The starting design is an antibody Fv set against a largely helical face of a SpoIIAA-like protein from Mariprofundus, possibly just one domain of it. All structures and outcomes here are computed, with no experiment behind them.

Target: MAIERIYFEAENFVLTLIYGKLTNSELTTHVVEMNRDYNHIKGVRELADCRFLTDVSELTGSAVLHSAELEEGNSRVIGGRGAIVATSDLIYGLANMYAAVASNIRDESRVFRSMDEALQWLEIDPIRAEVESLISEEAYQQRNRASIK

Starting design: VH: DVQLQESGPSLVKPSQTLSLTCSVTGDSNEFNFWSWIRKFPGNRLEYMGYVFYGDITFYNPSLKSRISITRDTSKNQYYLDLNSVTTEDTATYYCANLRKAYWGQGTLVTVSA VL: DIVLTQSPATLSVTPGNSVSLSCRASQSVGRLLHWYQQKSHESPRLLIKYIDRLESGIPSRFRGRGRGTRFRLSINSVETEDFGMYFCQQRRVSSYTFGGGTKLEIK

Here is the predicted structure of the unmutated complex.
């Protein structure tokens, strides 16, 4: 399982790391937990980093659509900006499927192929360096080693 | 303003392929779901399926392998093909974007010998 | 498939009175239940999404409620333009289904 969330309370910002393998049930669980934990907080900004999501063999377009409808249907209007970063064509398409359905939850949702553009758009300058450290390739390598052990 | 217009034959013979076109104006966003829905005599509605970016599709299992939904994004057109029709496929056919609540006005297709 | 059963099949009402239409699902659809209106020779029109969220441009006399498997659409003080067919729709699974409809007609 390869979804981690980090909440930056002072900046009202959620960093979601999605890497390795993602299944239908893991995506659904993530959306339920996001709604449970953050649905009461107005203006939450979110970055979902999918650059190191490599195995979607157990993730279907139908499940992506269903998860987005669950978020849209269960969320109270919160506002804020949501960014998804996806570099491969397959993940980019699935991310845009999600964003197309869940677009009414936030003031705006966007999918980026470039992390630099996503971070700039989110305007999280006070913590940008800390976020960049957490999403570095080395940081993901350490996470992968820890999950194996 | 967004407009959806269905076009195609109003009469199709049994065993033939029903082919319809949805022409869309006023929305060229590539990340739209374009769906087909039909209404039978007697007011029963059936969701047929969708096409999305990257030719990602969903087809209602009740239509099995008879259905194909395709697109030509350069023309902003979306196509329904329904193979091996019978008189039970007689219906009014709509194209729609369910998430944006856009509907075409519908086209009646009669399947008759 | 998730079967949606609407009742009554026909509902006769004098304009100015209020009505309530029922939709029951064969299994839970969570909040993924929507309501449509269709008048003669028109396309379906989305009224309410996600049980109780009024679509933009829909009059506030329309109201949805329910949970799980049991849902209702209410129309307060029915107006003459409200007569027609009403359908519920589930989006819990990708093979979306509609109810059989309730015809709202003048008494």
């Amino acid at each position: 399982m390869a979804i981690e969330r980090i909440y930056f309370e002072a900046e009202n910002f959620v960093l979601t790391l999605i890497y390795g393998k993602l299944t239908n049930s893991e995506l659904t669980t993530h959306v339920v937990e996001m709604n449970r934990d953050y649905n009461h907080i107005k203006g939450v900004r979110e970055l979902a980093d999918c650059r190191f999501l490599t195995d979607v063999s157990e993730l279907t377009g139908s499940a992506v659509l269903h998860s987005a409808e669950l978020e849209e249907g269960n969320s109270r209007v919160i506002g804020g900006r949501g960014a998804i970063v996806a570099t491969s064509d397959l993940i980019y398409g699935l991310a845009n499927m999600y964003a197309a359905v869940a677009s009414n939850i936030r003031d705006e949702s966007r999918v980026f192929r470039s992390m630099d553009e996503a971070l700039q758009w989110l305007e999280i300058d006070p913590i940008r360096a800390e976020v960049e450290s957490l999403i570095s390739e080395e940081a993901y390598q350490q996470r992968n080693r820890a999950s194996i052990k | 303003d967004v407009q959806l217009q269905e076009s195609g034959p109003s009469l199709v013979k049994p065993s033939q392929t029903l082919s319809l076109t949805c022409s869309v104006t006023g929305d060229s966003n590539e990340f739209n779901f374009w769906s087909w829905i039909r209404k039978f005599p007697g007011n029963r509605l059936e969701y047929m399926g969708y096409v999305f970016y990257g030719d990602i599709t969903f087809y209602n299992p009740s239509l099995k392998s008879r259905i194909s939904i395709t697109r030509d994004t350069s023309k902003n057109q979306y196509y329904l093909d329904l193979n091996s029709v019978t008189t039970e496929d007689t219906a009014t056919y709509y194209c729609a974007n369910l998430r944006k609540a856009y509907w075409g006005q519908g086209t009646l297709v009669t399947v008759s010998a | 498939d998730i079967v949606l059963t609407q009742s009554p099949a026909t509902l006769s009402v004098t304009p100015g009175n209020s009505v309530s239409l029922s939709c029951r699902a064969s299994q839970s659809v969570g909040r993924l239940l929507h309501w449509y209106q269709q008048k003669s020779h028109e396309s379906p029109r989305l009224l309410i999404k996600y049980i109780d969220r009024l679509e933009s441009g829909i009059p506030s006399r329309f109201r949805g409620r329910g949970r799980g498997t049991r849902f209702r659409l209410s129309i307060n003080s029915v107006e003459t333009e409200d007569f027609g067919m009403y359908f519920c729709q589930q989006r819990r699974v990708s093979s979306y289904t509609f109810g059989g409809g309730t015809k709202l007609e003048i008494k």

Numbering runs sequentially along each chain. H: and L: mark the heavy and light chains, and bare residues belong to the target. The heavy chain lays aromatic side chains across L65, Y92, G93, N96, M97 and V101, while H:R99 forms a salt bridge with E69. The light chain meets a more polar stretch running from S62 through H66 and E69 to the loop around E72 and G73.

The first mutant combines F to Y at position H:52 (CDR-H2) with Y to K at position L:96 (CDR-L3). What it does to predicted binding, relative to the start, is reduce it sharply. H:F52 rested on N96 and M97, and L:Y96 hydrogen-bonded to E69. Lysine could in principle pair with that glutamate, but no reliable pose emerges, and neither substitution can be singled out.

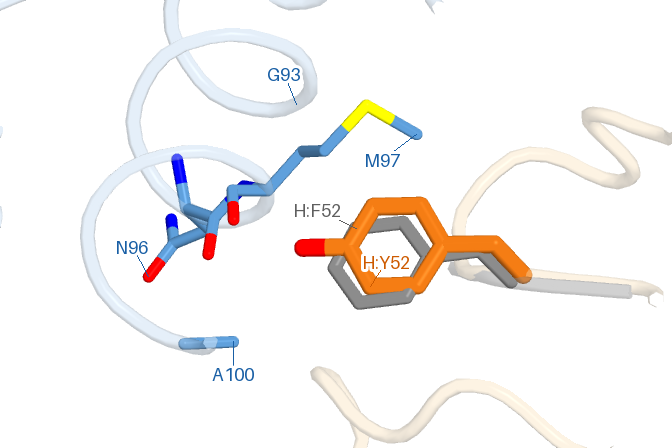
F to Y at H:52, overlaid on the earlier pose near G93, N96, M97 and A100, with the old side chain gray, the new one orange and target residues blue. The close-ups each come from a single predicted structure, whose polar contacts are dashed; a bond that most other predictions lack is treated as absent in the text.

Next come Y to F at H:50 (CDR-H2), L to W at L:32 (CDR-L1) and Y to W at L:96. The thing to know about this trio is that it greatly weakens the modelled interaction. The original residues touched L65 from the heavy chain and E69 from the light. Two tryptophans may crowd E69, though the docking is too uncertain to tell.

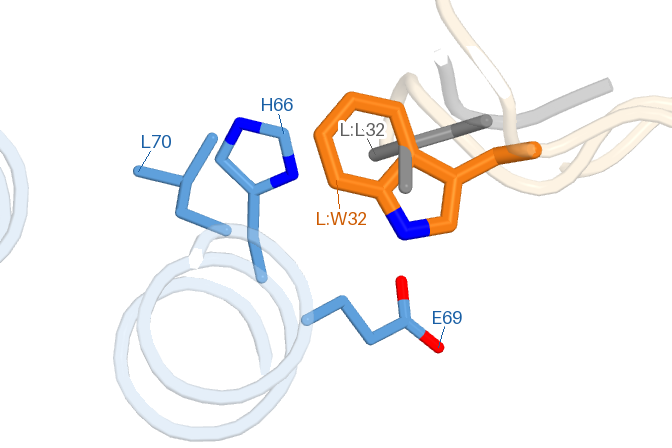
L to W at L:32, with H66, E69 and L70.

With R to N at H:99 (CDR-H3) and R to S at L:92 (CDR-L3), predicted recognition of the target is intact, about level with the start. The asparagine gives up the E69 salt bridge and V101 contact, hydrogen-bonding through its backbone to N104 instead. The serine loses the hydrogen bonds to H66 and only grazes it. New heavy-chain packing on S62, L94 and M97 may compensate. Neither arginine seems indispensable, and the start remains the incumbent.

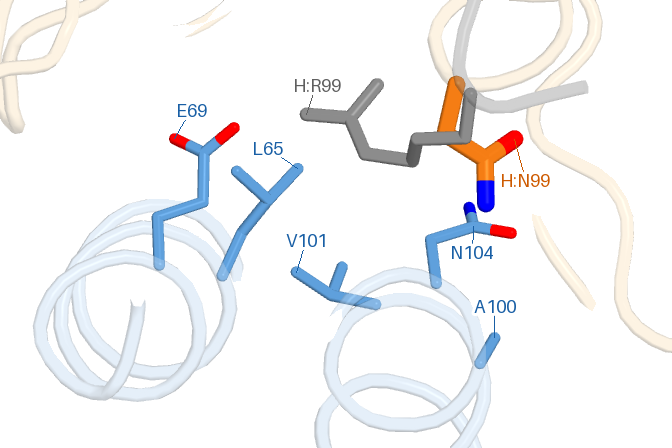
R to N at H:99, with L65, E69, A100, V101 and N104.

What F to Y at H:31 (CDR-H1) and L to Y at L:32 do to computed binding is cut it severely. H:F31 lay against Y92 and N96, and L:L32 against E69, but the mutant has no dependable pose. This is another failure with an aromatic at L:32, suggesting limited room, although each had other substitutions alongside.

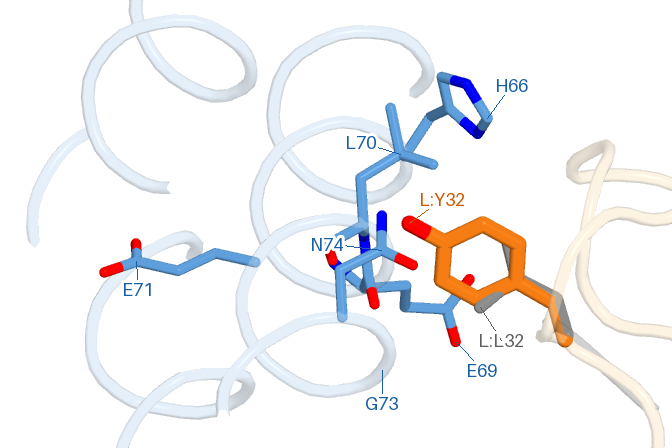
L to Y at L:32, overlaid on the earlier pose beside H66 and E69 through N74.

R to T at L:91 (CDR-L3), on its own, greatly weakens the predicted interaction. The arginine packed against E69, and with threonine the complex no longer docks convincingly. A long, positive side chain plausibly suits this acidic neighbourhood even without a salt bridge.

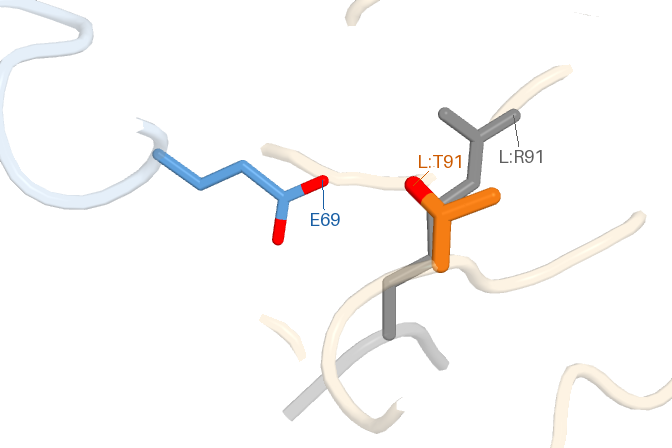
R to T at L:91, with E69.

In the mutant with W to R at H:34 (CDR-H1) and R to L at H:99, predicted recognition is better. Neither residue at H:34 touches the target consistently. The leucine keeps V101 and drops the salt bridge, while L:Y50 now hydrogen-bonds to E69, H:I56 reaches L94 and L:R92 lets go of H66. A nonpolar side chain may fit better beside V101, though H:R34 could contribute indirectly. Both substitutions carry forward as the new incumbent.

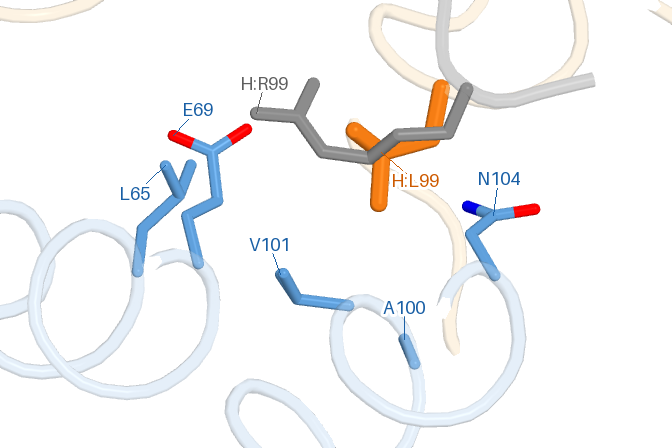
R to L at H:99, with L65, E69, A100, V101 and N104.

What N to S at H:32 (CDR-H1), F to Y at H:52 and G to L at H:54 (CDR-H2) do to predicted binding is improve it. H:32 makes no lasting contact either way. Where phenylalanine simply packed on N96, M97 and A100, tyrosine lies against G93 and M97 and hydrogen-bonds to their backbone. The leucine reaches D89 and L90, which glycine left untouched. These gains apparently outweigh lost packing by H:F33 and H:I56, and all three substitutions are kept. Tyrosine at H:52 is thus acceptable here, which casts suspicion on the lysine in the first mutant.

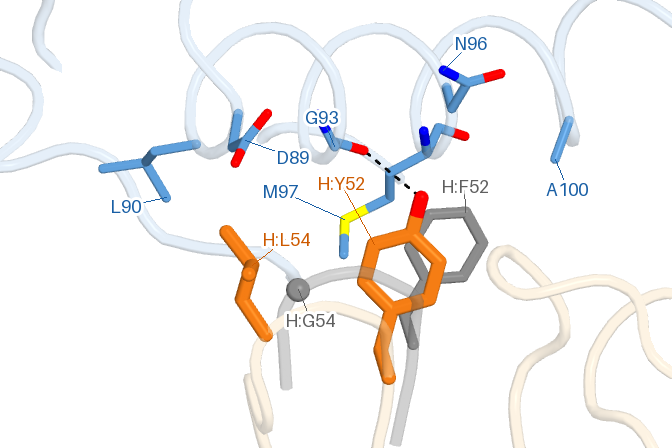
F to Y at H:52 and G to L at H:54, with D89, L90, G93, N96, M97 and A100.

The thing to know about Y to N at L:50 (CDR-L2) is that it badly weakens the modelled interaction. The ring spanned E72 and I105, whereas asparagine only brushes N104. A small amide probably cannot fill that space.

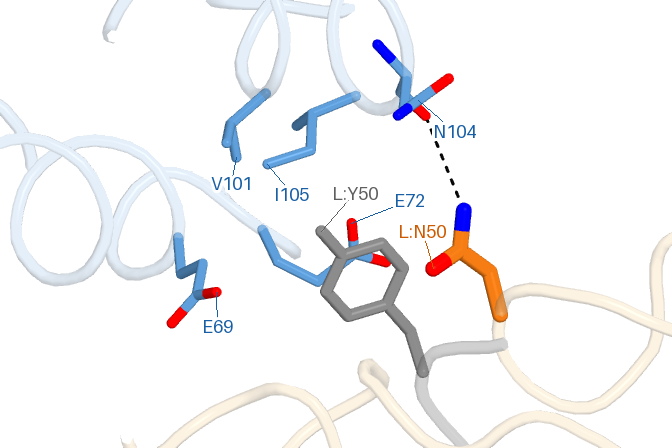
Y to N at L:50, with E69, E72, V101, N104 and I105.

With F to L at H:31, L to A at H:99 and R to Y at L:53 (CDR-L2), computed recognition is much poorer. H:L31 keeps N96 but loses Y92, and the alanine no longer covers A100 and V101. The tyrosine trades a salt bridge with E72 for a hydrogen bond. Less buried surface and lost charge pairing could both contribute.

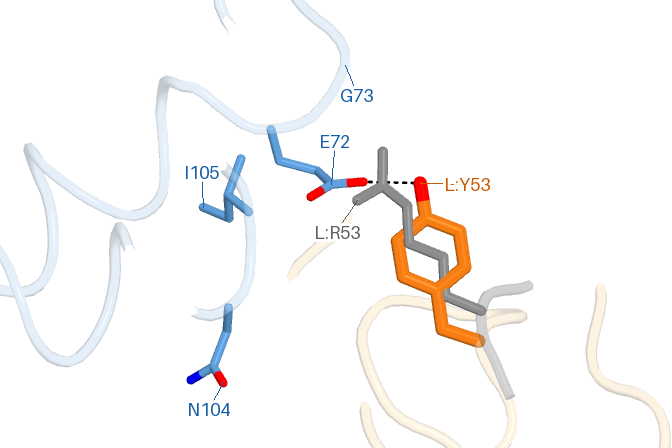
R to Y at L:53, with E72, G73, N104 and I105.

What Y to F at H:50 and R to K at L:91 do to predicted binding is reduce it, plainly though not drastically. Phenylalanine still sits on L65, lysine packs on E69 where the arginine now only skimmed it, and L:R53 gains a hydrogen bond to the N104 backbone. These contacts do not explain the decline.

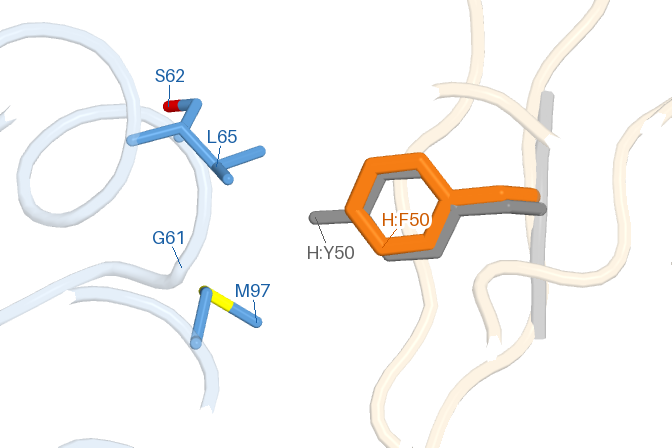
Y to F at H:50, with G61, S62, L65 and M97.

L to W at H:99, alone, strengthens the modelled interaction. Leucine covered A100 and V101; the indole stretches from V101 to L65, while its backbone hydrogen-bonds to N104. L:Y50 also recovers its hydrogen bond to E69. The broad ring probably fills the hydrophobic space between the two helices more completely. This mutant becomes the incumbent.

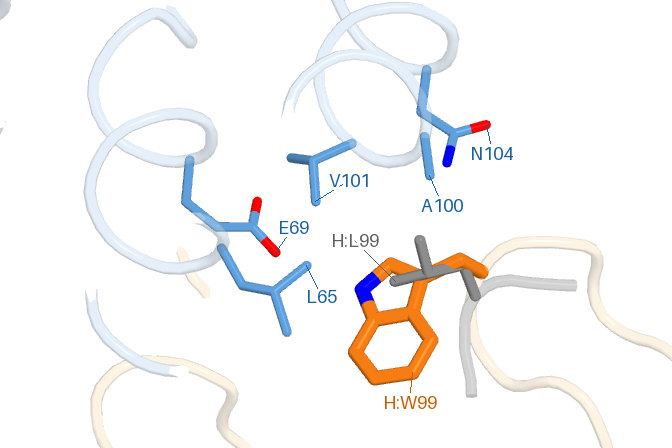
L to W at H:99, with L65, E69, A100, V101 and N104.

In the mutant with F to D at H:33 (CDR-H1) and Y to E at H:53 (CDR-H2), predicted recognition is far poorer. The rings covered L65 and M97, and D89 and G93, respectively. Now the Fv docks differently, with the aspartate out of steady contact and the glutamate just grazing V32. Carboxylates are probably ill suited to a greasy patch bordered by D89.

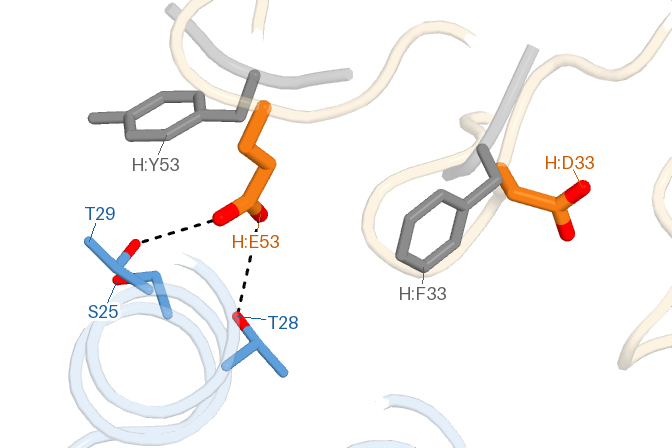
Y to E at H:53 and F to D at H:33, with the old binder overlaid on the new pose near S25, T28 and T29.

What L to V at H:54 does to computed binding is lower it steeply. Valine holds L90 but loses D89, and H:I56 picks up L94. Shorter reach or branching close to the backbone may be responsible, though the penalty is large for so modest a change in contacts.

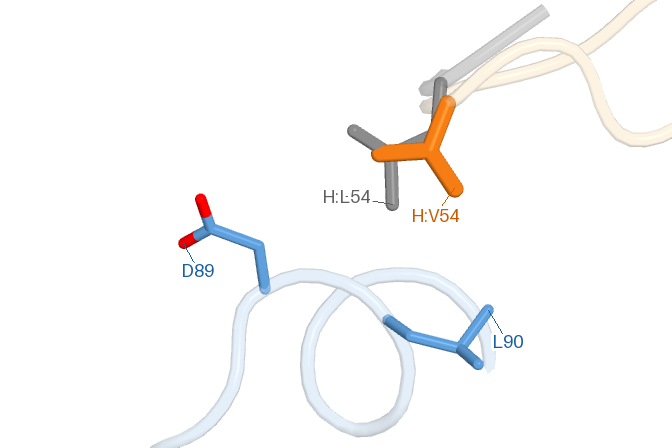
L to V at H:54, with D89 and L90.

The combination of F to M at H:31, Y to T at L:50 and R to K at L:53 greatly weakens the predicted interaction. Methionine keeps Y92 and N96 but loses G93, and lysine preserves the salt bridge to E72. Threonine retains only E72, giving up E69 and I105, while L:R31 loses its own E72 salt bridge. The earlier asparagine result makes L:50 a likely culprit, without clearing the others.

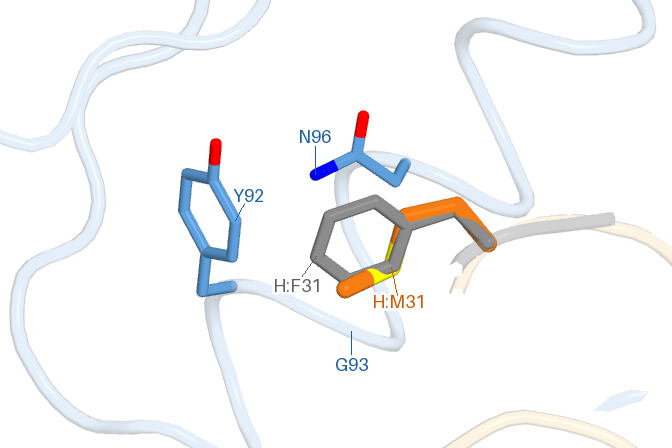
F to M at H:31, with Y92, G93 and N96.

With Y to F at H:50 and Y to Q at H:52, modelled recognition is much poorer. The tyrosines covered L65, G93 and M97, and no trustworthy pose survives their replacement. Glutamine can donate hydrogen bonds, but presumably lacks the rigid, flat surface that a ring lays against the helix.

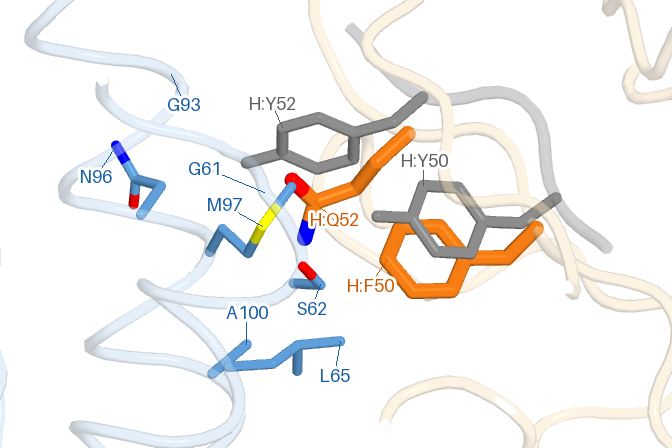
Y to Q at H:52 and Y to F at H:50, with G61, S62, L65, G93, N96, M97 and A100.

What R to N at L:91 does to predicted binding is reduce it sharply. Yet asparagine hydrogen-bonds to E69, which the arginine hardly touched, and L:R53 gains a bond to the N104 backbone. The contacts offer no explanation. Since mutants with threonine and lysine also fell behind, the arginine may support the loops or supply a suitably placed charge.

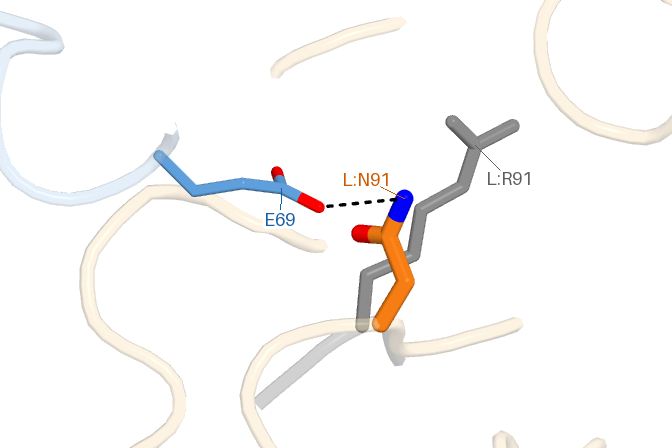
R to N at L:91, with E69.

The thing to know about Y to H at H:50, L to I at H:54 and K to T at L:49 (framework) is that together they greatly weaken the computed interaction. The pose shifts: histidine leaves L65, isoleucine lands on V32 instead of D89 and L90, and threonine loses the lysine's faint contact with N104. Isoleucine shares valine's branching, but the three effects cannot be separated.

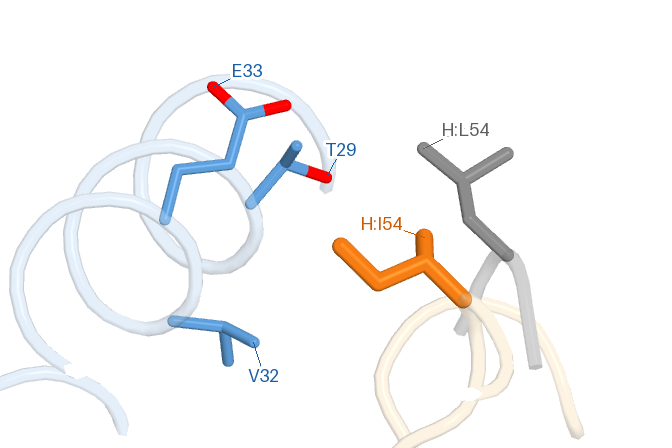
L to I at H:54, with the old binder overlaid on the new pose near T29, V32 and E33.

The best design is therefore the H:W99 mutant, which also carries H:S32, H:R34, H:Y52 and H:L54, with the light chain unchanged. Its interface is modelled with confidence, and it is predicted to bind far better than the start.

Best design: VH: DVQLQESGPSLVKPSQTLSLTCSVTGDSNEFSFRSWIRKFPGNRLEYMGYVYYLDITFYNPSLKSRISITRDTSKNQYYLDLNSVTTEDTATYYCANLWKAYWGQGTLVTVSA VL: DIVLTQSPATLSVTPGNSVSLSCRASQSVGRLLHWYQQKSHESPRLLIKYIDRLESGIPSRFRGRGRGTRFRLSINSVETEDFGMYFCQQRRVSSYTFGGGTKLEIK

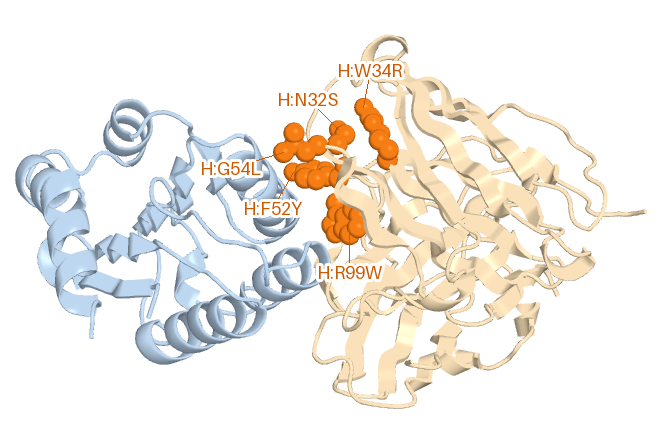
The whole final complex, with the target pale blue, the binder pale orange and side chains that differ from the start as orange spheres.

For this target, the predictions favor broad aromatic coverage of the helices: tryptophan at H:99 across L65 and V101, tyrosine at H:52 against G93 and M97, and the original rings at H:31, H:33, H:50 and H:53. Leucine at H:54 extends that coverage to D89 and L90. Along the acidic edge formed by E69 and E72, they favor tyrosine at L:50 and arginine at L:91, with L:R31 and L:R53 pairing with E72. The salt bridge from H:99 is dispensable.

The clearest things to avoid are smaller polar residues at L:50 or L:91 and valine at H:54. Acids on the heavy-chain face, aromatics at L:32 and replacements for H:Y50 or L:Y96 also look unfavorable, though those were tested only in combination.